# Fitting a minibinder to the strand and helices of TusB

A surface that combines an exposed strand, nonpolar side chains and acidic groups poses a mixed chemical problem. A binder must cover the greasy parts while replacing the hydrogen bonds that any buried polar group once made with water. Here that surface belonged to the sulfurtransferase complex subunit TusB from Oceanospirillaceae.

Target sequence: MSKTLHTLNTSPSDSSTLAQCLATLSDDDVLLLIEDGVYLTLPAHRDKLPDTVKLHALAVDLEARGIQETGKIIAITDPEFVNLTLSCDRVVSWF

Starting minibinder, 65 residues: GEYIMLKNQLIDPSAFRVFKILIKSYPELNIPELAKGLYVADEKGKIKKVSKELIDEMKEIFLSQ

In silico complex, binder last:
Amino acid sequence: MSKTLHTLNTSPSDSSTLAQCLATLSDDDVLLLIEDGVYLTLPAHRDKLPDTVKLHALAVDLEARGIQETGKIIAITDPEFVNLTLSCDRVVSWF
Amino acid sequence: GEYIMLKNQLIDPSAFRVFKILIKSYPELNIPELAKGLYVADEKGKIKKVSKELIDEMKEIFLSQ
Repeated sequence: MSKTLHTLNTSPSDSSTLAQCLATLSDDDVLLLIEDGVYLTLPAHRDKLPDTVKLHALAVDLEARGIQETGKIIAITDPEFVNLTLSCDRVVSWF
Repeated sequence: GEYIMLKNQLIDPSAFRVFKILIKSYPELNIPELAKGLYVADEKGKIKKVSKELIDEMKEIFLSQ
């Protein structure tokens, strides 16, 4: 069974890209929020993210934007991003 | 910054964030083998494999920085 890492760097204002990404996720896939995509961790946007998907956000991108992530979203470091990539069969970039 | 051609548009290479991190932070990784698993979603959400030519261009851009 293949496993895909999806990276999403578009802000919440780009609802089309987010919808396409979410529609493509399978149960084993991982969604990693990067750059402006990390704004999806803010409480105003949390209803756009399904409860069943493992959600990660790059710590450096959260810090750069002053976001203190809470809840079930997992902040990861750059080395953890590399390890996550290596544990998946492929990476798909959504931008 | 530098741009690459993707989806018939000039695209900021930062969209391929994982590749940039790998090239800059982990030079001893087998980047060509890992790069075989790189994909991009087009504007319709269709997933397309990143071509070898684009991967080579990104390597030159990121290594020159």

All structures were computed, and every outcome came from comparing predicted interfaces rather than from measurement.

Initially, the backbones of binder Gly37, Tyr39 and Ala41 paired with the target strand at Val91 and Ser93. The binder's first helix laid Val18, Ile21 and Leu22 against the patch around target Phe81 and Val82, while its Arg17 formed salt bridges with target Glu35 and Asp61. Each candidate was made from the best design so far, called the reference. Below, residues belong to the binder unless assigned to the target.

## Leucine in place of Asp42

The Leu42 candidate was expected to bind less tightly than the reference. Asp42, on the first strand, had only grazed target Gln20, and the mutant could not be placed reliably on the target. So faint a contact did not explain the decline.

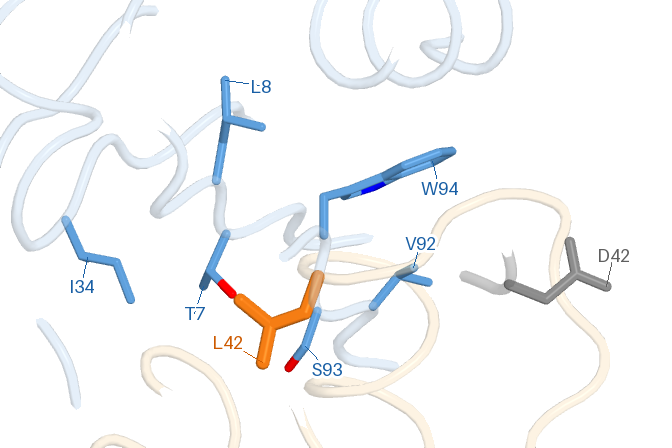
Leucine (orange) in place of Asp42 (gray), overlaid on the reference pose, with target residues (blue) including Val92, Ser93 and Trp94. Here and below, any dashes link polar atoms that lie close in one sampled model; only those that persist from model to model count as bonds in the text.

## Methionine in place of Ile11 and leucine in place of Ala15

Predicted affinity declined with this pair. Ile11, in a loop, and Ala15, on the first helix, had both rested against target Phe95, and the Ala15 backbone had hydrogen-bonded to target Ser93. No dependable pose emerged. Longer side chains may have crowded this corner, though neither mutation was tested alone.

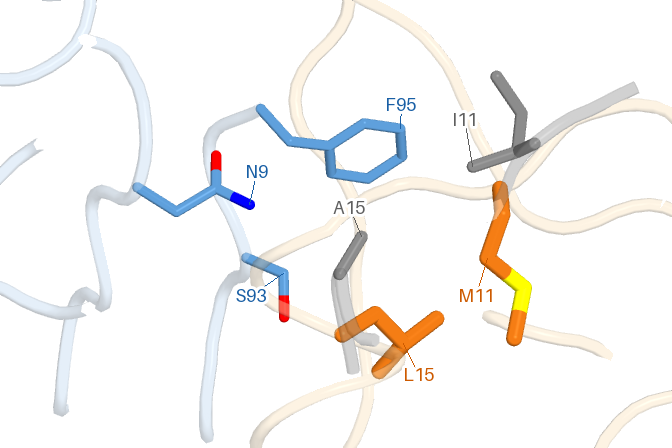
Methionine in place of Ile11 and leucine in place of Ala15, overlaid on the reference pose beside target Asn9, Ser93 and Phe95.

## Histidine in place of Phe16

The His16 candidate was modelled as a worse binder than the reference. Phe16, on the first helix, had merely brushed target Ser93, and the smaller, more polar ring left the binding geometry uncertain. The contacts offered no clear cause.

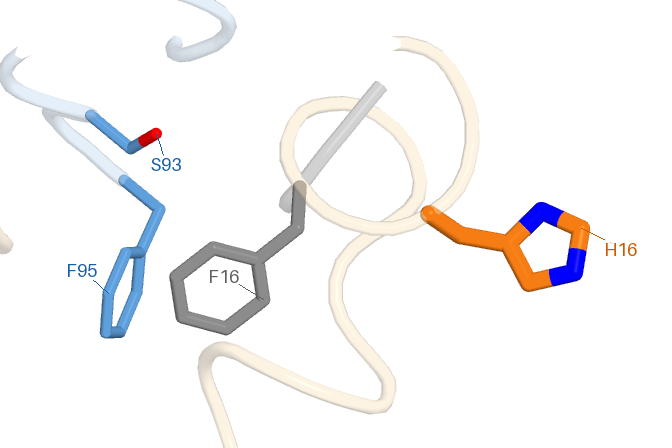
Histidine in place of Phe16, near target Ser93 and Phe95.

## Valines in place of Ser14 and Ile47

This candidate was predicted to hold TusB less tightly. Ser14 had lightly touched target Glu35, while Ile47, on the second strand, had packed against target Val92. A branched valine might have strained the first helix, or the shorter residue 47 might have loosened packing, but without a trustworthy pose both ideas remained guesses.

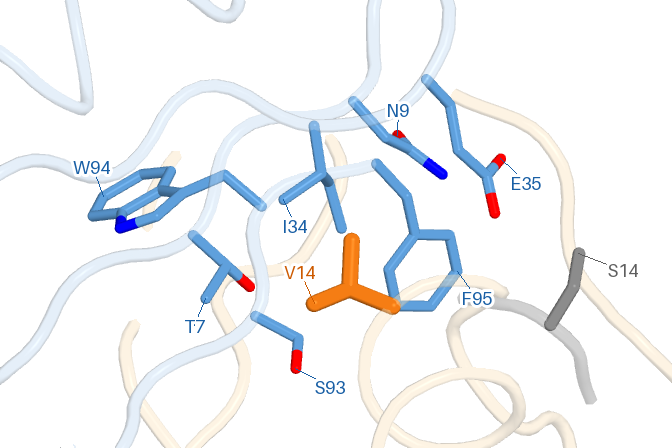
Valine in place of Ser14, overlaid on the reference pose near target Asn9, Glu35 and Phe95.

## Valine in place of Ala41 and tyrosine in place of Gly45

Computed affinity fell below that of the reference. Ala41 had paired with the backbone of target Ser93 and lain against target Trp94, while Gly45 had skimmed target Gln20 and Trp94. The candidate found no convincing placement, possibly because these strand positions had little room for added bulk.

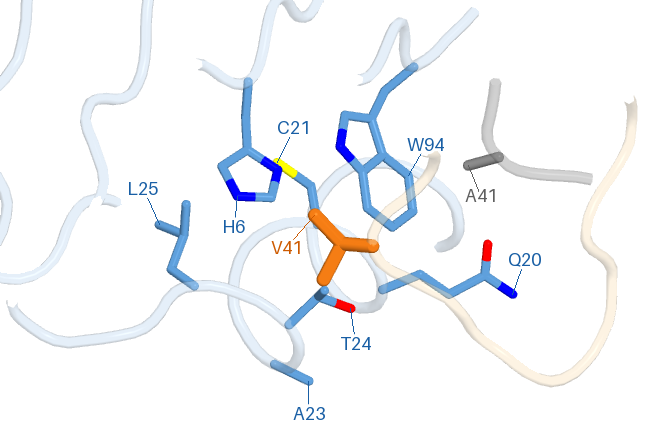
Valine in place of Ala41, overlaid on the reference pose near target Gln20, Thr24 and Trp94.

## Glycine in place of Ser25 and leucine in place of Gly37

This candidate was a far better binder in the prediction, and it became the reference. Leu37, on the second helix, kept the backbone hydrogen bond to target Val91. Gly25 just reached target Val82, whereas serine had made no lasting contact.

Elsewhere, Tyr3, Val18 and Leu22 gained packing against target Phe95, Val91 and Phe81, respectively, while Ala15 lost its contacts and Arg17 left target Ile34. The first helix may have settled more favorably on the nonpolar patch, but neither mutation could be credited separately.

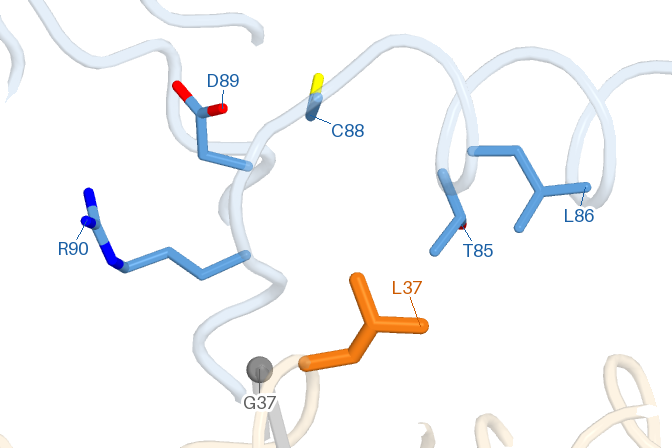
Leucine in place of Gly37, near target Thr85, Leu86 and Arg90.

## Leucine in place of Tyr26

The Leu26 candidate was expected to bind about as well as the reference, which stayed unchanged. In the loop after the first helix, tyrosine had touched target Leu86, and leucine reached target Val82 too. Ser14 gained a hydrogen bond to target Asn9, while Leu22 replaced Val18 against target Val91. Either side chain apparently covered this nonpolar spot adequately.

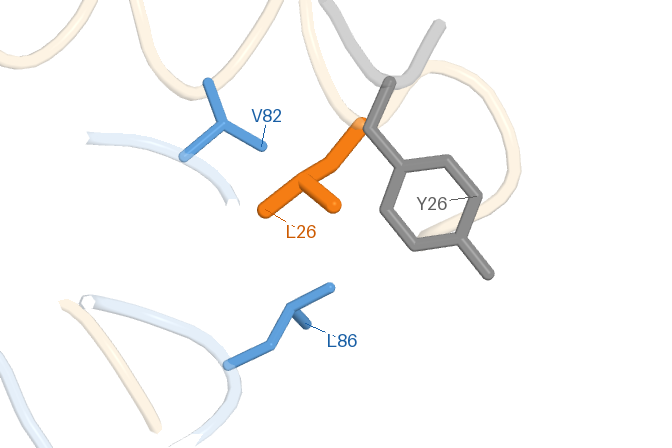
Leucine in place of Tyr26, beside target Val82 and Leu86.

## Tyrosine in place of Asp12 and asparagine in place of Val40

Predicted affinity dropped steeply. Loop residue 12 still packed against target Phe95, but Asn40 gave up valine's contact with that ring and only grazed target Ser93. A polar amide was plausibly a poor substitute for hydrocarbon beside phenylalanine, although the tyrosine may have shared the blame.

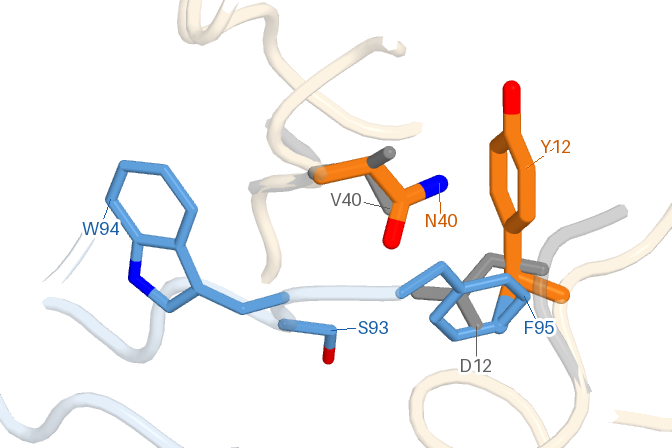
Tyrosine in place of Asp12 and asparagine in place of Val40, with target Ser93, Trp94 and Phe95.

## Glutamate in place of Asp12

The Glu12 candidate was computed to be a worse binder. It preserved both the negative charge and the contact with target Phe95, while Leu22 lost its packing against target Val82. The longer acid may have nudged the neighboring helix.

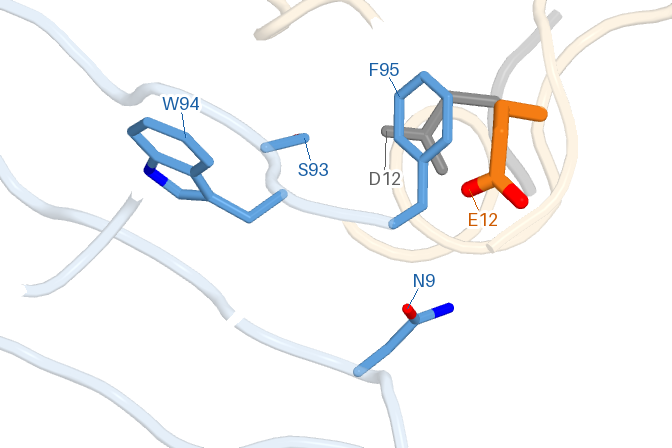
Glutamate in place of Asp12, near target Asn9 and Phe95.

## Threonine in place of Asp12 and glutamine in place of Tyr39

This candidate was predicted to bind far less tightly. Thr12 stayed against target Phe95, and Gln39 retained tyrosine's strand pairing and its contacts with target Arg90 and Val92. However, Val18, Val40 and Glu43 lost contacts with target Val91, Phe95 and Gln20, respectively. A flexible amide perhaps supported the strand interface less well than a broad ring, though its effect was not isolated.

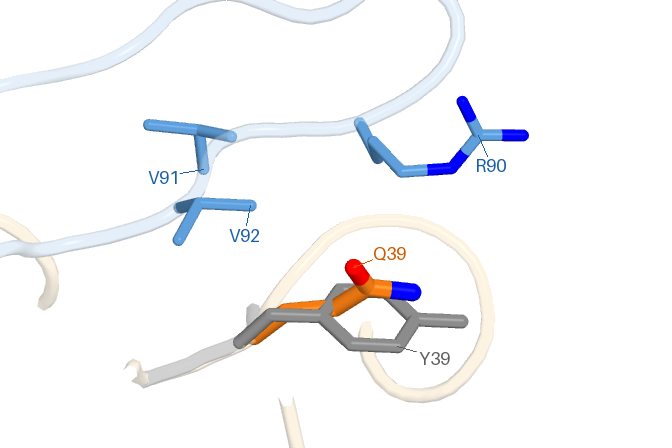
Glutamine in place of Tyr39, beside target Arg90, Val91 and Val92.

## Tyrosine in place of Phe16 and leucine in place of Tyr26

Modelled affinity improved, and both mutations were carried forward. Leu26 again spanned target Val82 and Leu86, while neither ring at position 16 made steady contact. Ser14 gained hydrogen bonds to target Asn9 and Glu35, and Val18 traded target Val91 for Thr7. Because Leu26 alone had been neutral, Tyr16 appeared to contribute indirectly, by itself or together with the leucine.

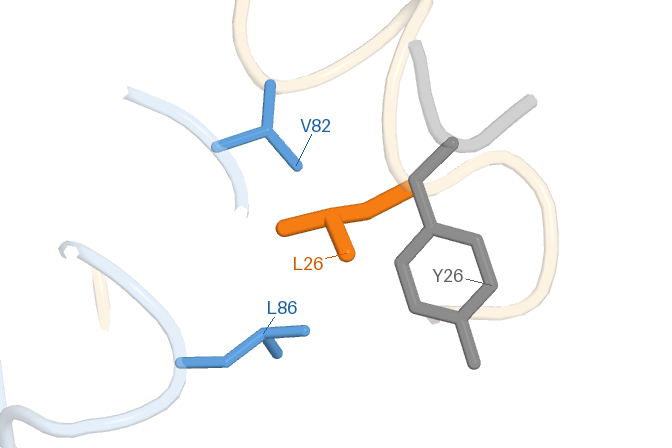
Leucine in place of Tyr26, with target Val82 and Leu86.

## Isoleucine in place of Asp12 and glutamine in place of Leu22

This candidate was modelled as a far worse binder. Leu22 had nestled among target Phe81, Val82, Thr85 and Val91, whereas glutamine scarcely reached that Val82. Ile12 only brushed target Ser93 and Phe95, the binder shifted, and Ser14 lost its hydrogen bonds. Polarity in a greasy hollow was a likely cause, though Ile12 could have contributed.

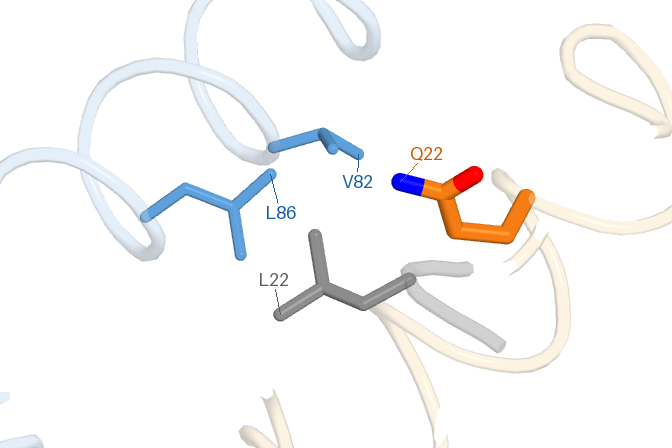
Glutamine in place of Leu22, with the earlier binder overlaid on the new pose near target Val82 and Leu86.

## Phenylalanine in place of Val18 and valine in place of Leu37

This pair was expected to weaken binding greatly. Phe18 kept valine's contacts with target Thr7 and Phe81 and added target Ile34, Val91 and Ser93. Val37 preserved the backbone bond but touched target Asp89, whereas Leu37 had by then rested on target Thr85 and Arg90. Ser14 lost its bond to target Glu35, and Leu22 left target Val91. The ring's extra contacts may have reflected crowding, and valine may have suited the second helix poorly.

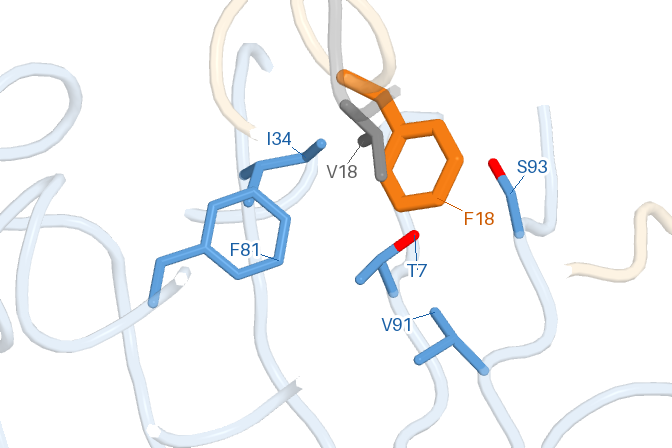
Phenylalanine in place of Val18, among target Thr7, Ile34, Phe81, Val91 and Ser93.

## Histidine in place of Asp12

Predicted affinity rose, and His12 joined the reference. Like aspartate, histidine packed against target Phe95, so the contacts alone did not explain the gain. A compact, largely neutral ring might have suited that aromatic neighbor better than either acid. The earlier uncharged replacements had all come with second mutations and could not test this idea.

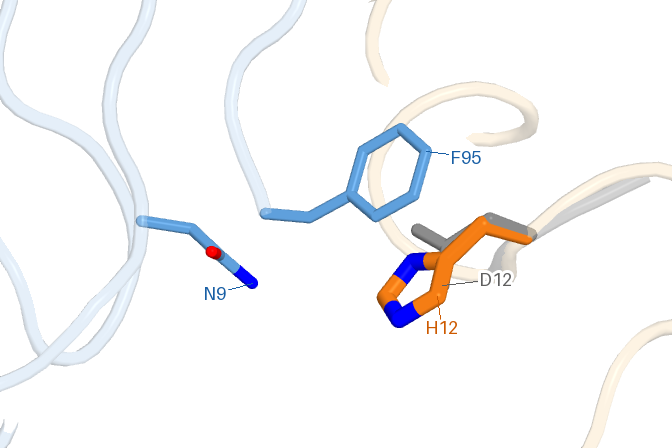
Histidine in place of Asp12, near target Asn9 and Phe95.

## Tyrosine in place of Ser14

The Tyr14 candidate was a poorer binder in the prediction. Serine had hydrogen-bonded to target Asn9 and Glu35. Tyrosine lay against both, and against target Phe95, but made neither bond. Covering polar groups without satisfying them probably cost more than the added packing returned.

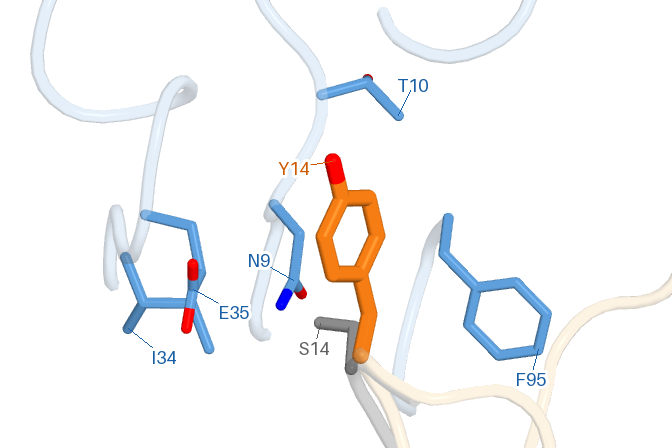
Tyrosine in place of Ser14, near target Asn9, Glu35 and Phe95.

## Tyrosine in place of Arg17

The Tyr17 candidate was expected to bind about as tightly as the reference, and arginine was retained. The salt bridges to target Glu35 and Asp61 gave way to a hydrogen bond with that Asp61 and packing against both acids and target Ile34 and Leu58. Broader packing seemingly compensated for the lost charge pairing.

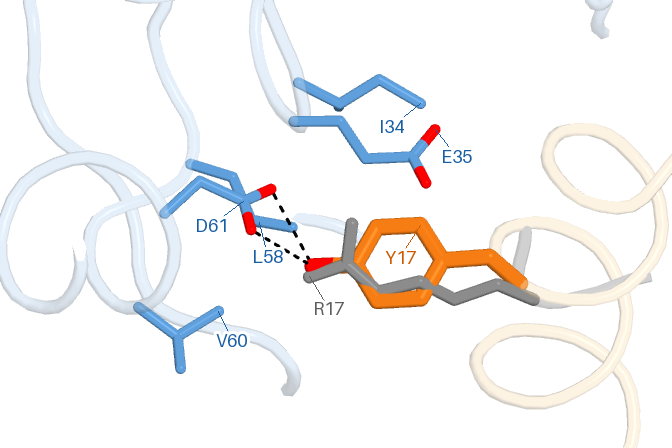
Tyrosine in place of Arg17, among target Ile34, Glu35, Leu58 and Asp61.

## Threonine in place of Leu22 and asparagine in place of Tyr39

Computed affinity fell sharply. Thr22 only skimmed target Phe81 and Thr85, where leucine had packed closely. Asn39 kept the strand pairing and the contact with target Val92, even adding a hydrogen bond to the backbone of target Val91, but it lost target Arg90. Reduced nonpolar coverage at either position, or both, probably outweighed the new bond.

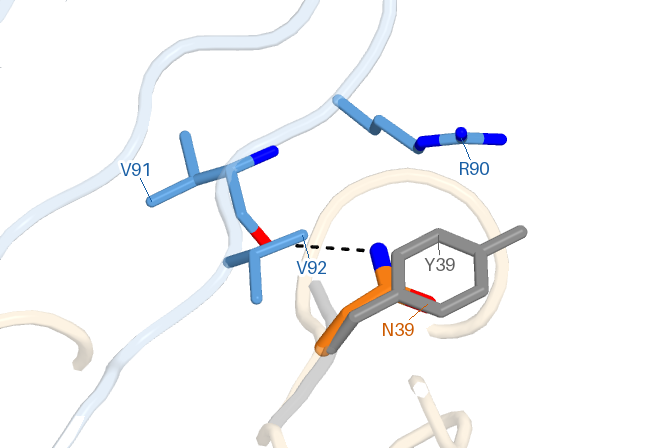
Asparagine in place of Tyr39, beside target Arg90, Val91 and Val92.

## Asparagine in place of Val18 and valine in place of Gly25

This candidate was predicted to be a worse binder. Asn18 stayed against target Phe81 and hydrogen-bonded to target Thr7 and Ser93, while Val25 made firmer contact with target Val82. Meanwhile, Ser14 lost its bond to target Glu35, and Ala15 and Leu22 left target Phe95 and Val91, respectively. Either mutation may have bought local contacts by unsettling the rest of the helix.

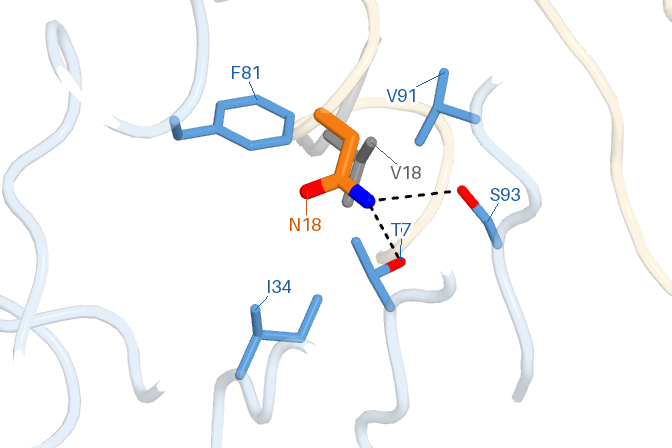
Asparagine in place of Val18, near target Thr7, Phe81 and Ser93.

## What TusB asked of a binder

The best design carried His12, Tyr16, Gly25, Leu26 and Leu37. It had a confidently modelled interface and was predicted to bind far better than the starting design.

Final sequence: GEYIMLKNQLIHPSAYRVFKILIKGLPELNIPELAKLLYVADEKGKIKKVSKELIDEMKEIFLSQ

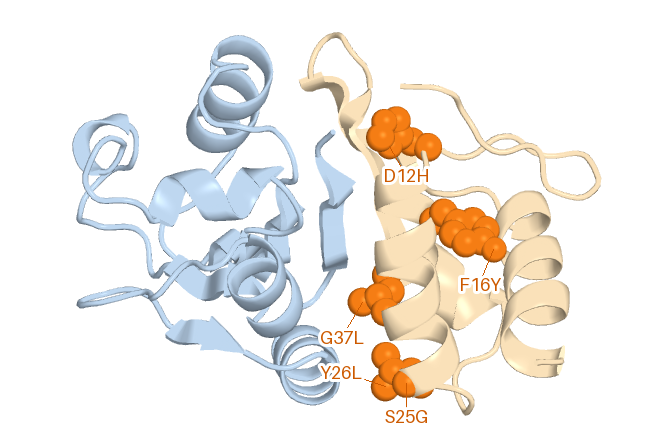
The final complex, with the target pale blue, the binder pale orange and side chains that differ from the start as orange spheres.

The predictions favored backbone pairing from binder positions 37, 39 and 41 to target Val91 and Ser93, supported by the packing of Leu37, aromatic Tyr39, Val40, small Ala41 and Ile47. On the first helix, they favored the aliphatic Val18, Ile21 and Leu22 around target Phe81, followed by Gly25 and Leu26.

At the margins, they favored histidine at 12 beside target Phe95 and a small hydrogen-bonding serine at 14, while position 17 accepted arginine or tyrosine. They disfavored a longer acid at 12, bulk at 14 and histidine at 16. Paired mutations also argued, less directly, against polar side chains at 18, 22, 39 and 40, and against enlarging 15, 18 or 41, even where doing so added contacts.